Reading mutations in a minibinder against a Dyadobacter NTF2 family protein

The target is a nuclear transport factor 2 family protein from Dyadobacter, or possibly one domain of it. The binding site lies mostly on its strands and neighbouring loops.

Target sequence: MTDQEQIAEAEERLMTAVKAGDVNVVEALLDEEVQFIDEEGKVIPHSHDLDKYRAGRLLINNIDVCDKQISLIGNTAMVLVIDRIKGKCQGRRFEGRYLYMRVWKRKDTCWKISAASCAAVPVVEF

The starting binder is a helical protein of 76 residues: MDEELKKAKEELEELKKKFDPKTNGELAQLAKMAEIALDFYEKAYKELSPEEFEKIKENLDKTPGKIFEVMKILLQ

In silico complex, binder last:
């Protein structure tokens, strides 16, 4: 299995877990020293979205991938995704367009997310 | 330094001049994401053969290019 195929499989496993609300699988894909970029551009060791998942306050019902790019160099892969997400946050439905960046690093025999960020993207509609 | 990579870094610096990160967190977040992407390509430039780098360099329009596109929309 090529490195590119391994990243594609890891990305699919992540998406499946997110849609299922399977926080244990999502966390298993994270490096122990994972860094998140928050909504102010600060590097933090925790994700507010994961905290909401863990508490049952964030549910993802649908993910529609609009654009996805994977770039691979040695033991590092960078993934950029633009998608439309529908879900519920604290009982209220939401729908939005998001730009995700994930950096994967090979650690021993598997790939782990070492850095991630999710930014809202404006949707222009009447 | 590669000319396309240099231009991408210059574009990010020009976009960063157009907002105050203390009052515009969305743009600050996107700028940080773009910085990480550019560091990734700068590492690629240093570590890969020129032939290998030329193949990856095609992705600059998509990453950080898509990030720049979103930043420009927010700046309108």
């Amino acid at each position: 299995m090529t490195d590119q195929e391994q990243i594609a499989e890891a990305e699919e496993r992540l998406m499946t877990a997110v849609k299922a609300g399977d926080v244990n699988v999502v966390e298993a894909l994270l490096d122990e020293e994972v860094q998140f970029i928050d909504e102010e551009g600060k590097v933090i060791p925790h994700s507010h979205d994961l905290d909401k998942y863990r508490a049952g306050r964030l549910l993802i019902n649908n993910i529609d991938v609009c654009d996805k790019q994977i770039s691979l160099i040695g033991n590092t892969a960078m993934v950029l995704v633009i998608d439309r997400i529908k879900g519920k946050c604290q009982g209220r439905r939401f729908e939005g367009r998001y730009l995700y960046m994930r950096v994967w690093k090979r650690k021993d025999t598997c790939w782990k997310i070492s850095a991630a960020s999710c930014a809202a993207v404006p949707v222009v509609e009447f | 330094m590669d000319e396309e990579l240099k231009k991408a870094k210059e574009e990010l610096e020009e976009l960063k001049k157009k907002f105050d990160p203390k009052t515009n967190g969305e743009l600050a977040q996107l700028a940080k994401m773009a910085e990480i992407a550019l560091d990734f390509y700068e590492k690629a430039y240093k570590e890969l053969s020129p032939e290998e780098f030329e193949k990856i360099k095609e992705n600059l329009d998509k990453t950080p290019g898509k990030i720049f596109e979103v930043m420009k929309i927010l700046l309108q």

Structures and effects on binding here all come from computation, not experiment. Each round makes mutations in the reference, the best binder so far, and is compared with it.

What happens with G25V/F40Y, both in helix 2? Predicted binding is much weaker. Binder Phe40 lies against target Ser71, Ile73, Thr76 and Met78, whereas tyrosine leaves Ser71 and Ile73 for Val103 and Lys105. Its hydroxyl may suit this largely nonpolar patch poorly, though Val25, only grazing the target, could share the blame.

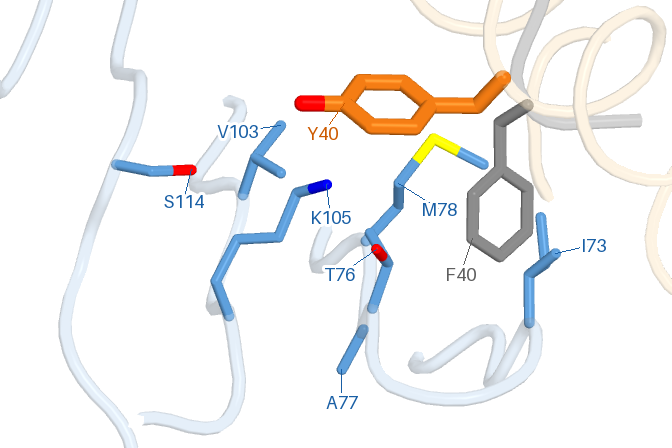
F40Y near target Ile73, Thr76 and Met78, with the old side chain gray, the new one orange and target residues blue. These views use one predicted model apiece and draw its polar contacts as dashes; the text counts only contacts that most of the models share.

How does L48A/V70Q, in a loop and helix 3, compare? It comes out ahead in the prediction and becomes the reference. Binder Ala48 still touches target Ile73, and Gln70 still touches target Val121. Binder Asn59 gains a hydrogen bond to the backbone of target Ile70, but the mutated positions' own contacts do not explain the gain.

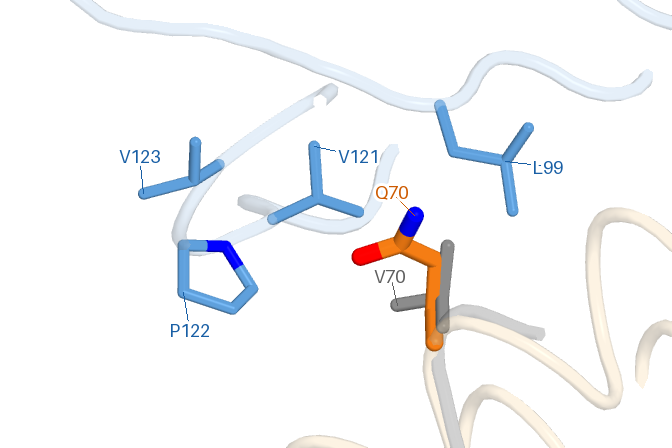
V70Q beside target Val121 and Pro122.

What about L30Q/T63K? Predicted affinity falls sharply. In helix 3, binder Thr63 hydrogen-bonds to target Gln69 and touches Leu80; lysine keeps both neighbours but loses the bond, perhaps being too long for the space. In helix 2, polar Gln30, like the leucine before it, only brushes target Leu99 and Ala119.

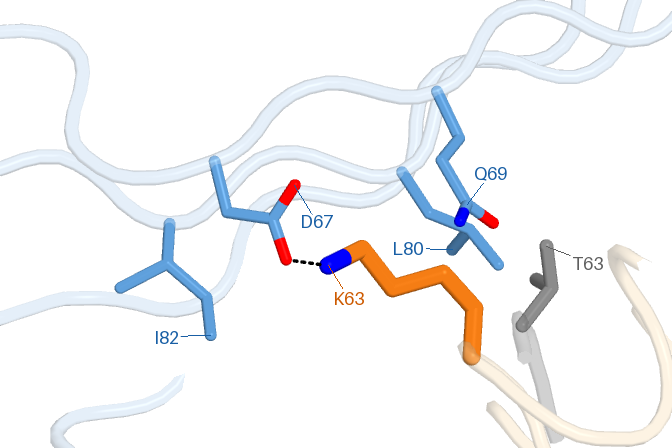
T63K with target Gln69 and Leu80.

What follows from I56Q/I73L, both in helix 3? Predicted binding is stronger, and both mutations are carried forward. Binder Ile56 rests on target Ser71 and Ile73; glutamine keeps the Ile73 contact and hydrogen-bonds to the backbone of target Leu72, which an isoleucine side chain cannot do. That bond is a plausible cause, since binder Leu73 simply inherits the contact with target Pro122.

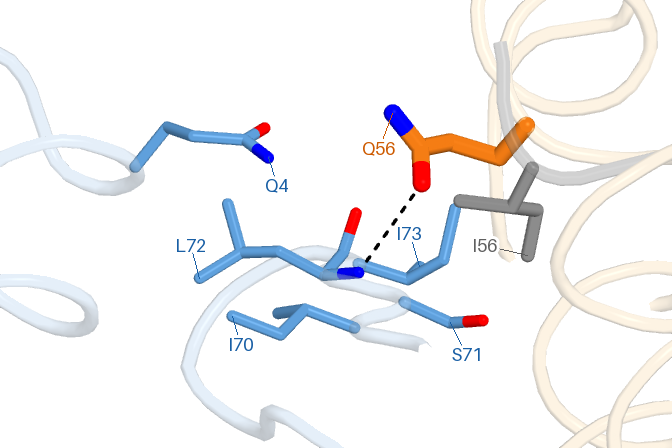
I56Q alongside target Ser71, Leu72 and Ile73.

How does K32L/L60T fare? It falls far behind in the prediction. In helix 2, leucine keeps Lys32's contact with target Ile37 but loses Gly41. In helix 3, threonine trades Leu60's packing and backbone bond at target Ser71 for bonds to the Ile70 and Leu72 backbone, while binder Asn59 loses its bonds to that strand. New hydrogen bonds may merely displace existing ones.

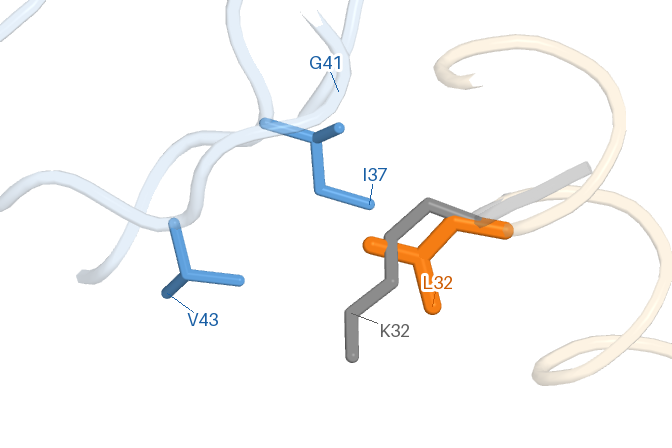
K32L near target Ile37 and Gly41.

What does E52L/K66E do in helix 3? Predicted affinity drops steeply. Binder Lys66 forms a salt bridge with target Asp67, and glutamate puts a like charge there instead. Repulsion is the likely cost, as binder position 52 touches target Ile73 with either side chain.

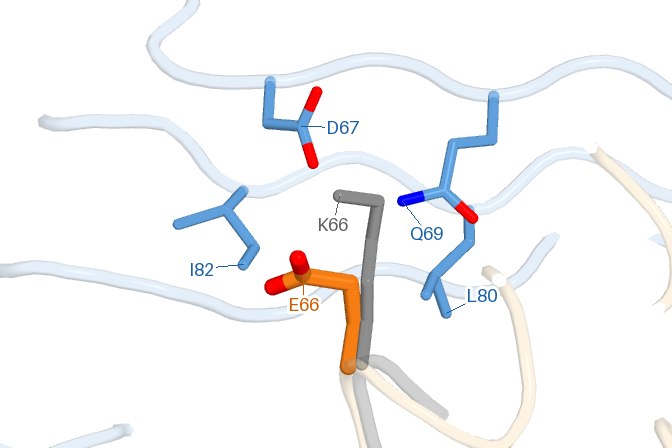
K66E next to target Asp67 and Leu80.

Where does Q29N/L73V land? Far behind the reference in the prediction. From helix 2, binder Gln29 hydrogen-bonds to target Ser117 and the backbone of Ile37, Asp38 and Cys118. Asparagine keeps only the Cys118 bond, probably because it holds the same amide on a shorter stalk. Binder Val73 still meets target Pro122.

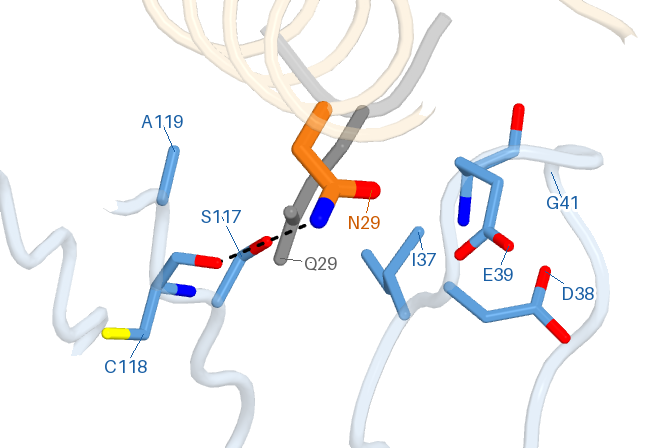
Q29N among target Ile37, Asp38, Ser117 and Cys118.

What is the effect of E26R/K32R in helix 2? Predicted binding is about the same, so the reference stays. Binder Glu26 only skims target Glu39, while Arg26 bonds to the backbone of target Ala120. Arg32 keeps lysine's contact with target Ile37 and bonds to the Gly41 backbone. Confining such flexible side chains may cost what the bonds return.

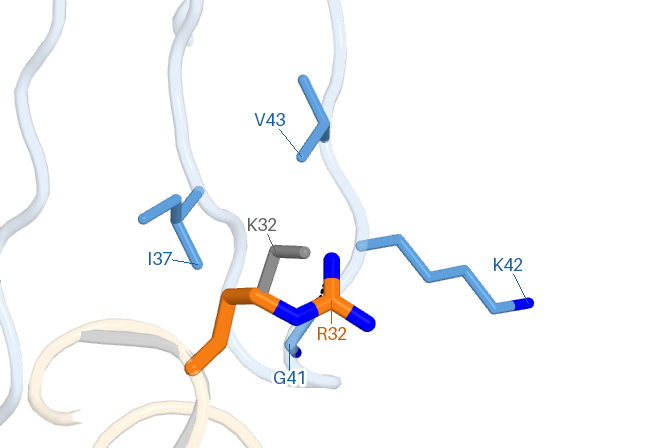
K32R with target Ile37 and Gly41.

How does Q29M/L30T, also in helix 2, turn out? Predicted binding is far weaker. Binder Met29 fills much the same space as glutamine but makes none of its hydrogen bonds, and Thr30, like Leu30, has little contact. Together with the asparagine result, this suggests that position 29 needs both reach and a polar tip.

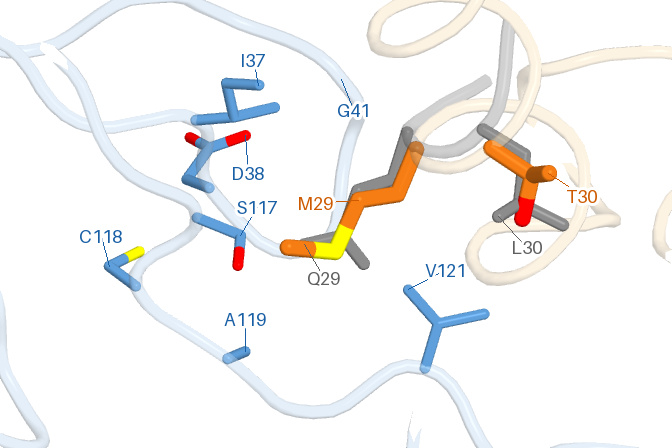
Q29M/L30T near target Ile37, Ser117, Ala119 and Val121.

What comes of M33W/T63Y? Predicted affinity falls a long way. In helix 2, binder Met33 sits on target Leu99, Met101 and Ser117; tryptophan adds further neighbours and a bond to Ser117. Binder Tyr63 extends beyond threonine's Leu80 contact to bond with the target backbone from Gln69 to Ser71. Yet binder Asn59 and Leu60 lose their backbone bonds to Ser71, so the bulky rings may be shifting the helices.

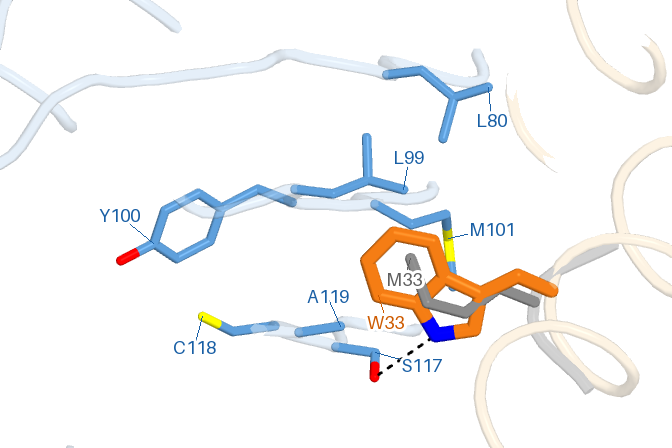
M33W over target Leu99, Met101 and Ser117.

What about A48L/L73E? The prediction is essentially unchanged, and neither mutation is kept. Binder Leu48 touches target Ile73 as alanine does. Binder Glu73 nearly gives up leucine's contact with target Pro122, which suggests that this contact is dispensable, unless the mutations offset each other.

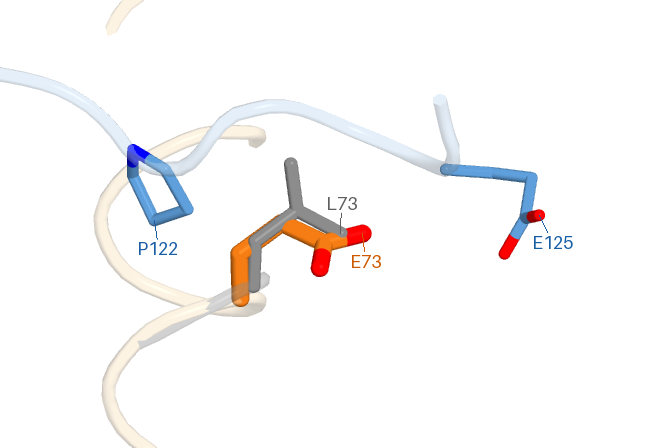
L73E near target Pro122 and Glu125.

How does I36H/E52W compare? It comes out far behind in the prediction, with no reliable bound arrangement to read contacts from. In the reference, binder Ile36 in helix 2 nestles against target Ile37 and Met101, and Glu52 touches target Ile73. A polar histidine on that nonpolar surface could be the trouble, as could the bulk of tryptophan.

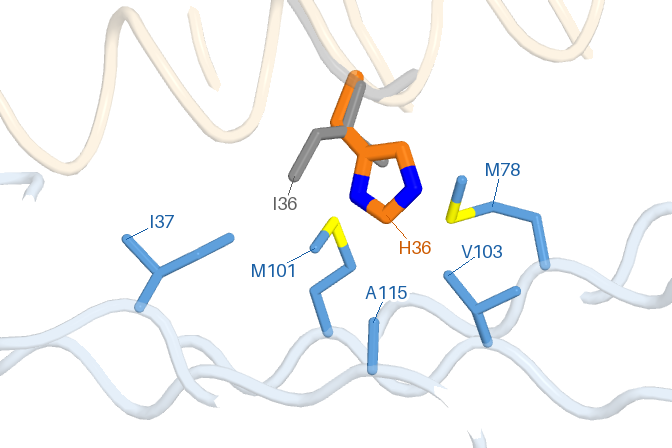
I36H near target Ile37 and Met101, with the variant laid onto the earlier design's pose.

What does Q56I/I67L give in helix 3? Much weaker predicted binding. Binder Ile56 retains the contact with target Ile73 but loses glutamine's bond to the Leu72 backbone, while Leu67 touches target Leu80 just as isoleucine does. The lost bond is the likelier cause, although leucine's different shape may contribute.

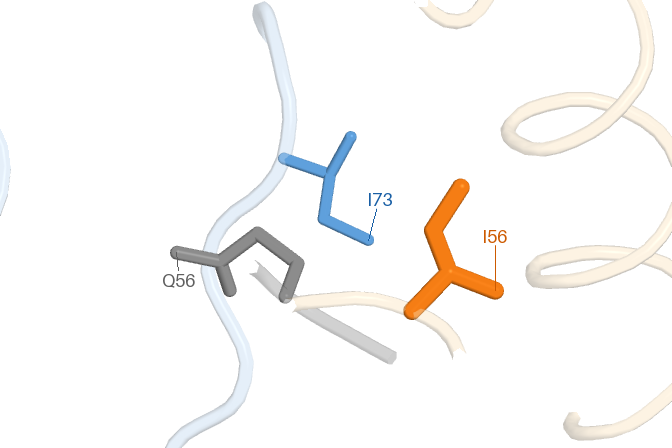
Q56I beside target Ile73, with the old binder laid onto the new pose.

What happens with G25N/A48W? Predicted affinity falls markedly. Binder Asn25 meets target Glu39, which glycine hardly reaches, and Trp48 takes over alanine's contact with target Ile73. Binder Glu52 loses Ile73, and backbone bonds to target Ser71 disappear. Either larger residue might crowd the interface; valine at 25 also accompanied a large predicted loss.

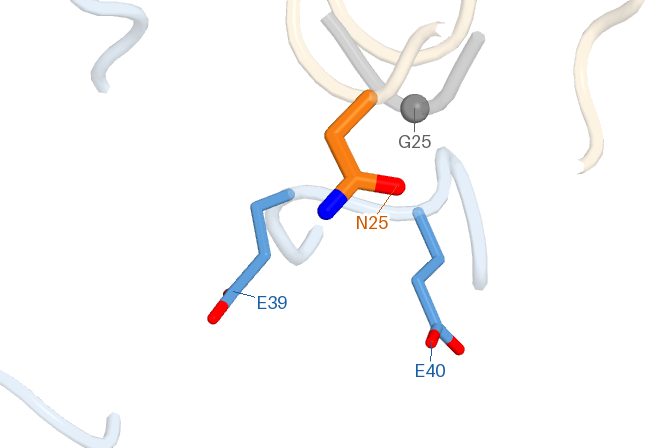
G25N by target Glu39 and Glu40.

How does A28K/A44S in helix 2 fare? Predicted binding is much weaker. Binder Lys28 bonds to the backbone of target Glu40, which alanine only grazes. Ser44 keeps alanine's contact with target Ile73 but brings a hydroxyl to that nonpolar side chain, and binder Ala48 loses touch with it. That mismatch may outweigh the new bond.

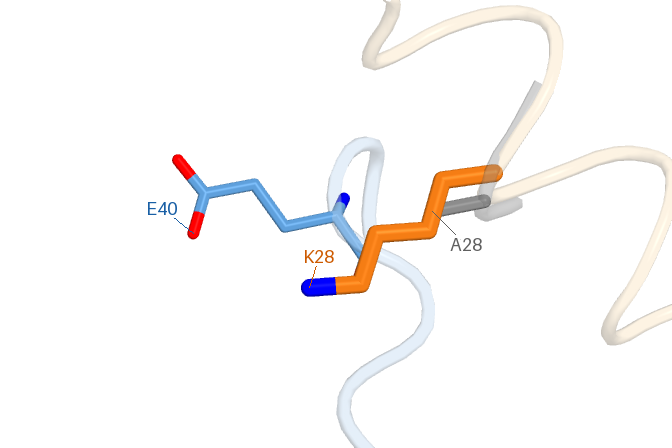
A28K with target Glu40.

What is the result of L12F/Q70V? Predicted affinity rises, making this the new reference. Binder position 12, in helix 1, has no lasting target contact with either residue, and Val70 meets target Val121 as glutamine does. Binder Asn59 gains packing against target Ile70, but the contacts leave the improvement largely unexplained. Swaps at 70 in both directions have accompanied gains, so neither residue is clearly preferred.

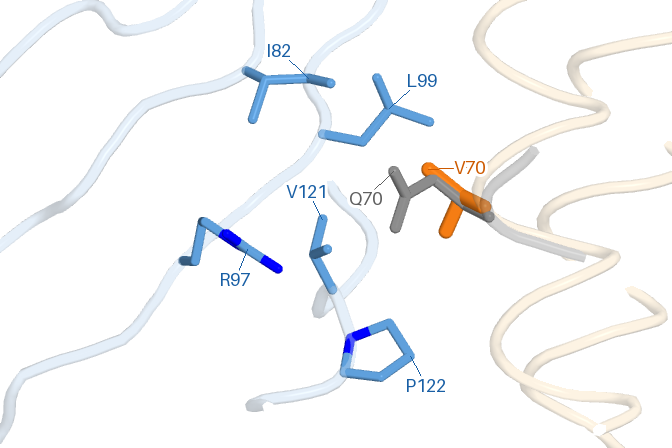
Q70V near target Val121 and Pro122.

Where does A48L/Q56M land? It comes out behind in the prediction and is not kept. Binder Leu48 only skims target Ile73, which alanine contacts. Met56 holds on to Ile73 but loses the bond to the target Leu72 backbone. Since A48L also appeared in a neutral round and isoleucine at 56 in a losing one, the missing amide is the likelier cause.

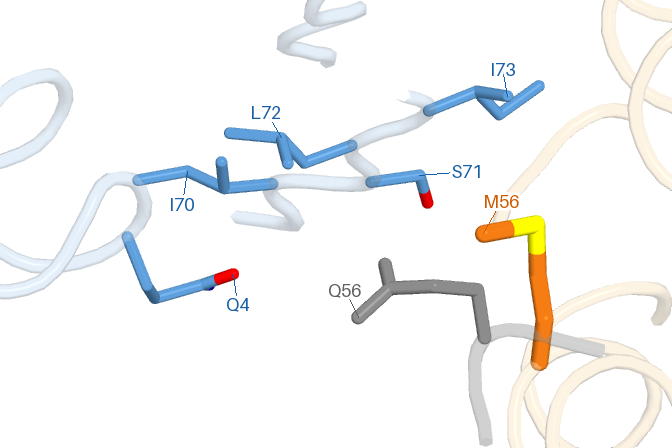
Q56M alongside target Leu72 and Ile73.

The best design overall carries L12F/L48A/I56Q/I73L, with position 70 back at valine. Its predicted binding is far stronger than the starting binder's, and its interface is modelled with confidence.

Final sequence: MDEELKKAKEEFEELKKKFDPKTNGELAQLAKMAEIALDFYEKAYKEASPEEFEKQKENLDKTPGKIFEVMKLLLQ

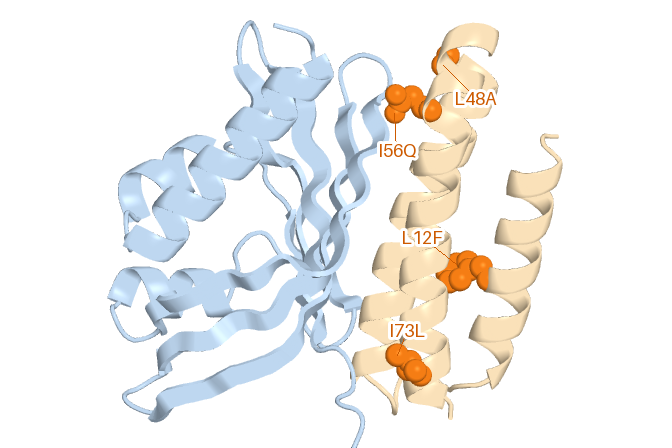
The final complex, with the target pale blue, the binder pale orange and side chains that differ from the start as orange spheres.

Because mutations come in pairs, what this target wants is an inference. The predictions favor binder glutamines at 29 and 56, long and polar enough to bond to the target backbone, the first at Ile37, Asp38 and Cys118 and the second at Leu72. They favor nonpolar Met33, Ile36, Phe40 and Ala44 over target Leu99, Met101, Ile37, Met78 and Ile73. Along binder helix 3, they favor keeping Asn59 and Leu60 near target Ser71, a compact Thr63 against Leu80, and a positive Lys66 facing Asp67. Binder positions 26, 70 and 73 look more forgiving, and 32 accepts lysine or arginine.

The predictions argue against shortening or removing the key amides, placing an acid opposite target Asp67, adding polar groups to the nonpolar face, and enlarging binder positions 25, 33 or 63. Extra contacts alone are no sign of stronger predicted binding.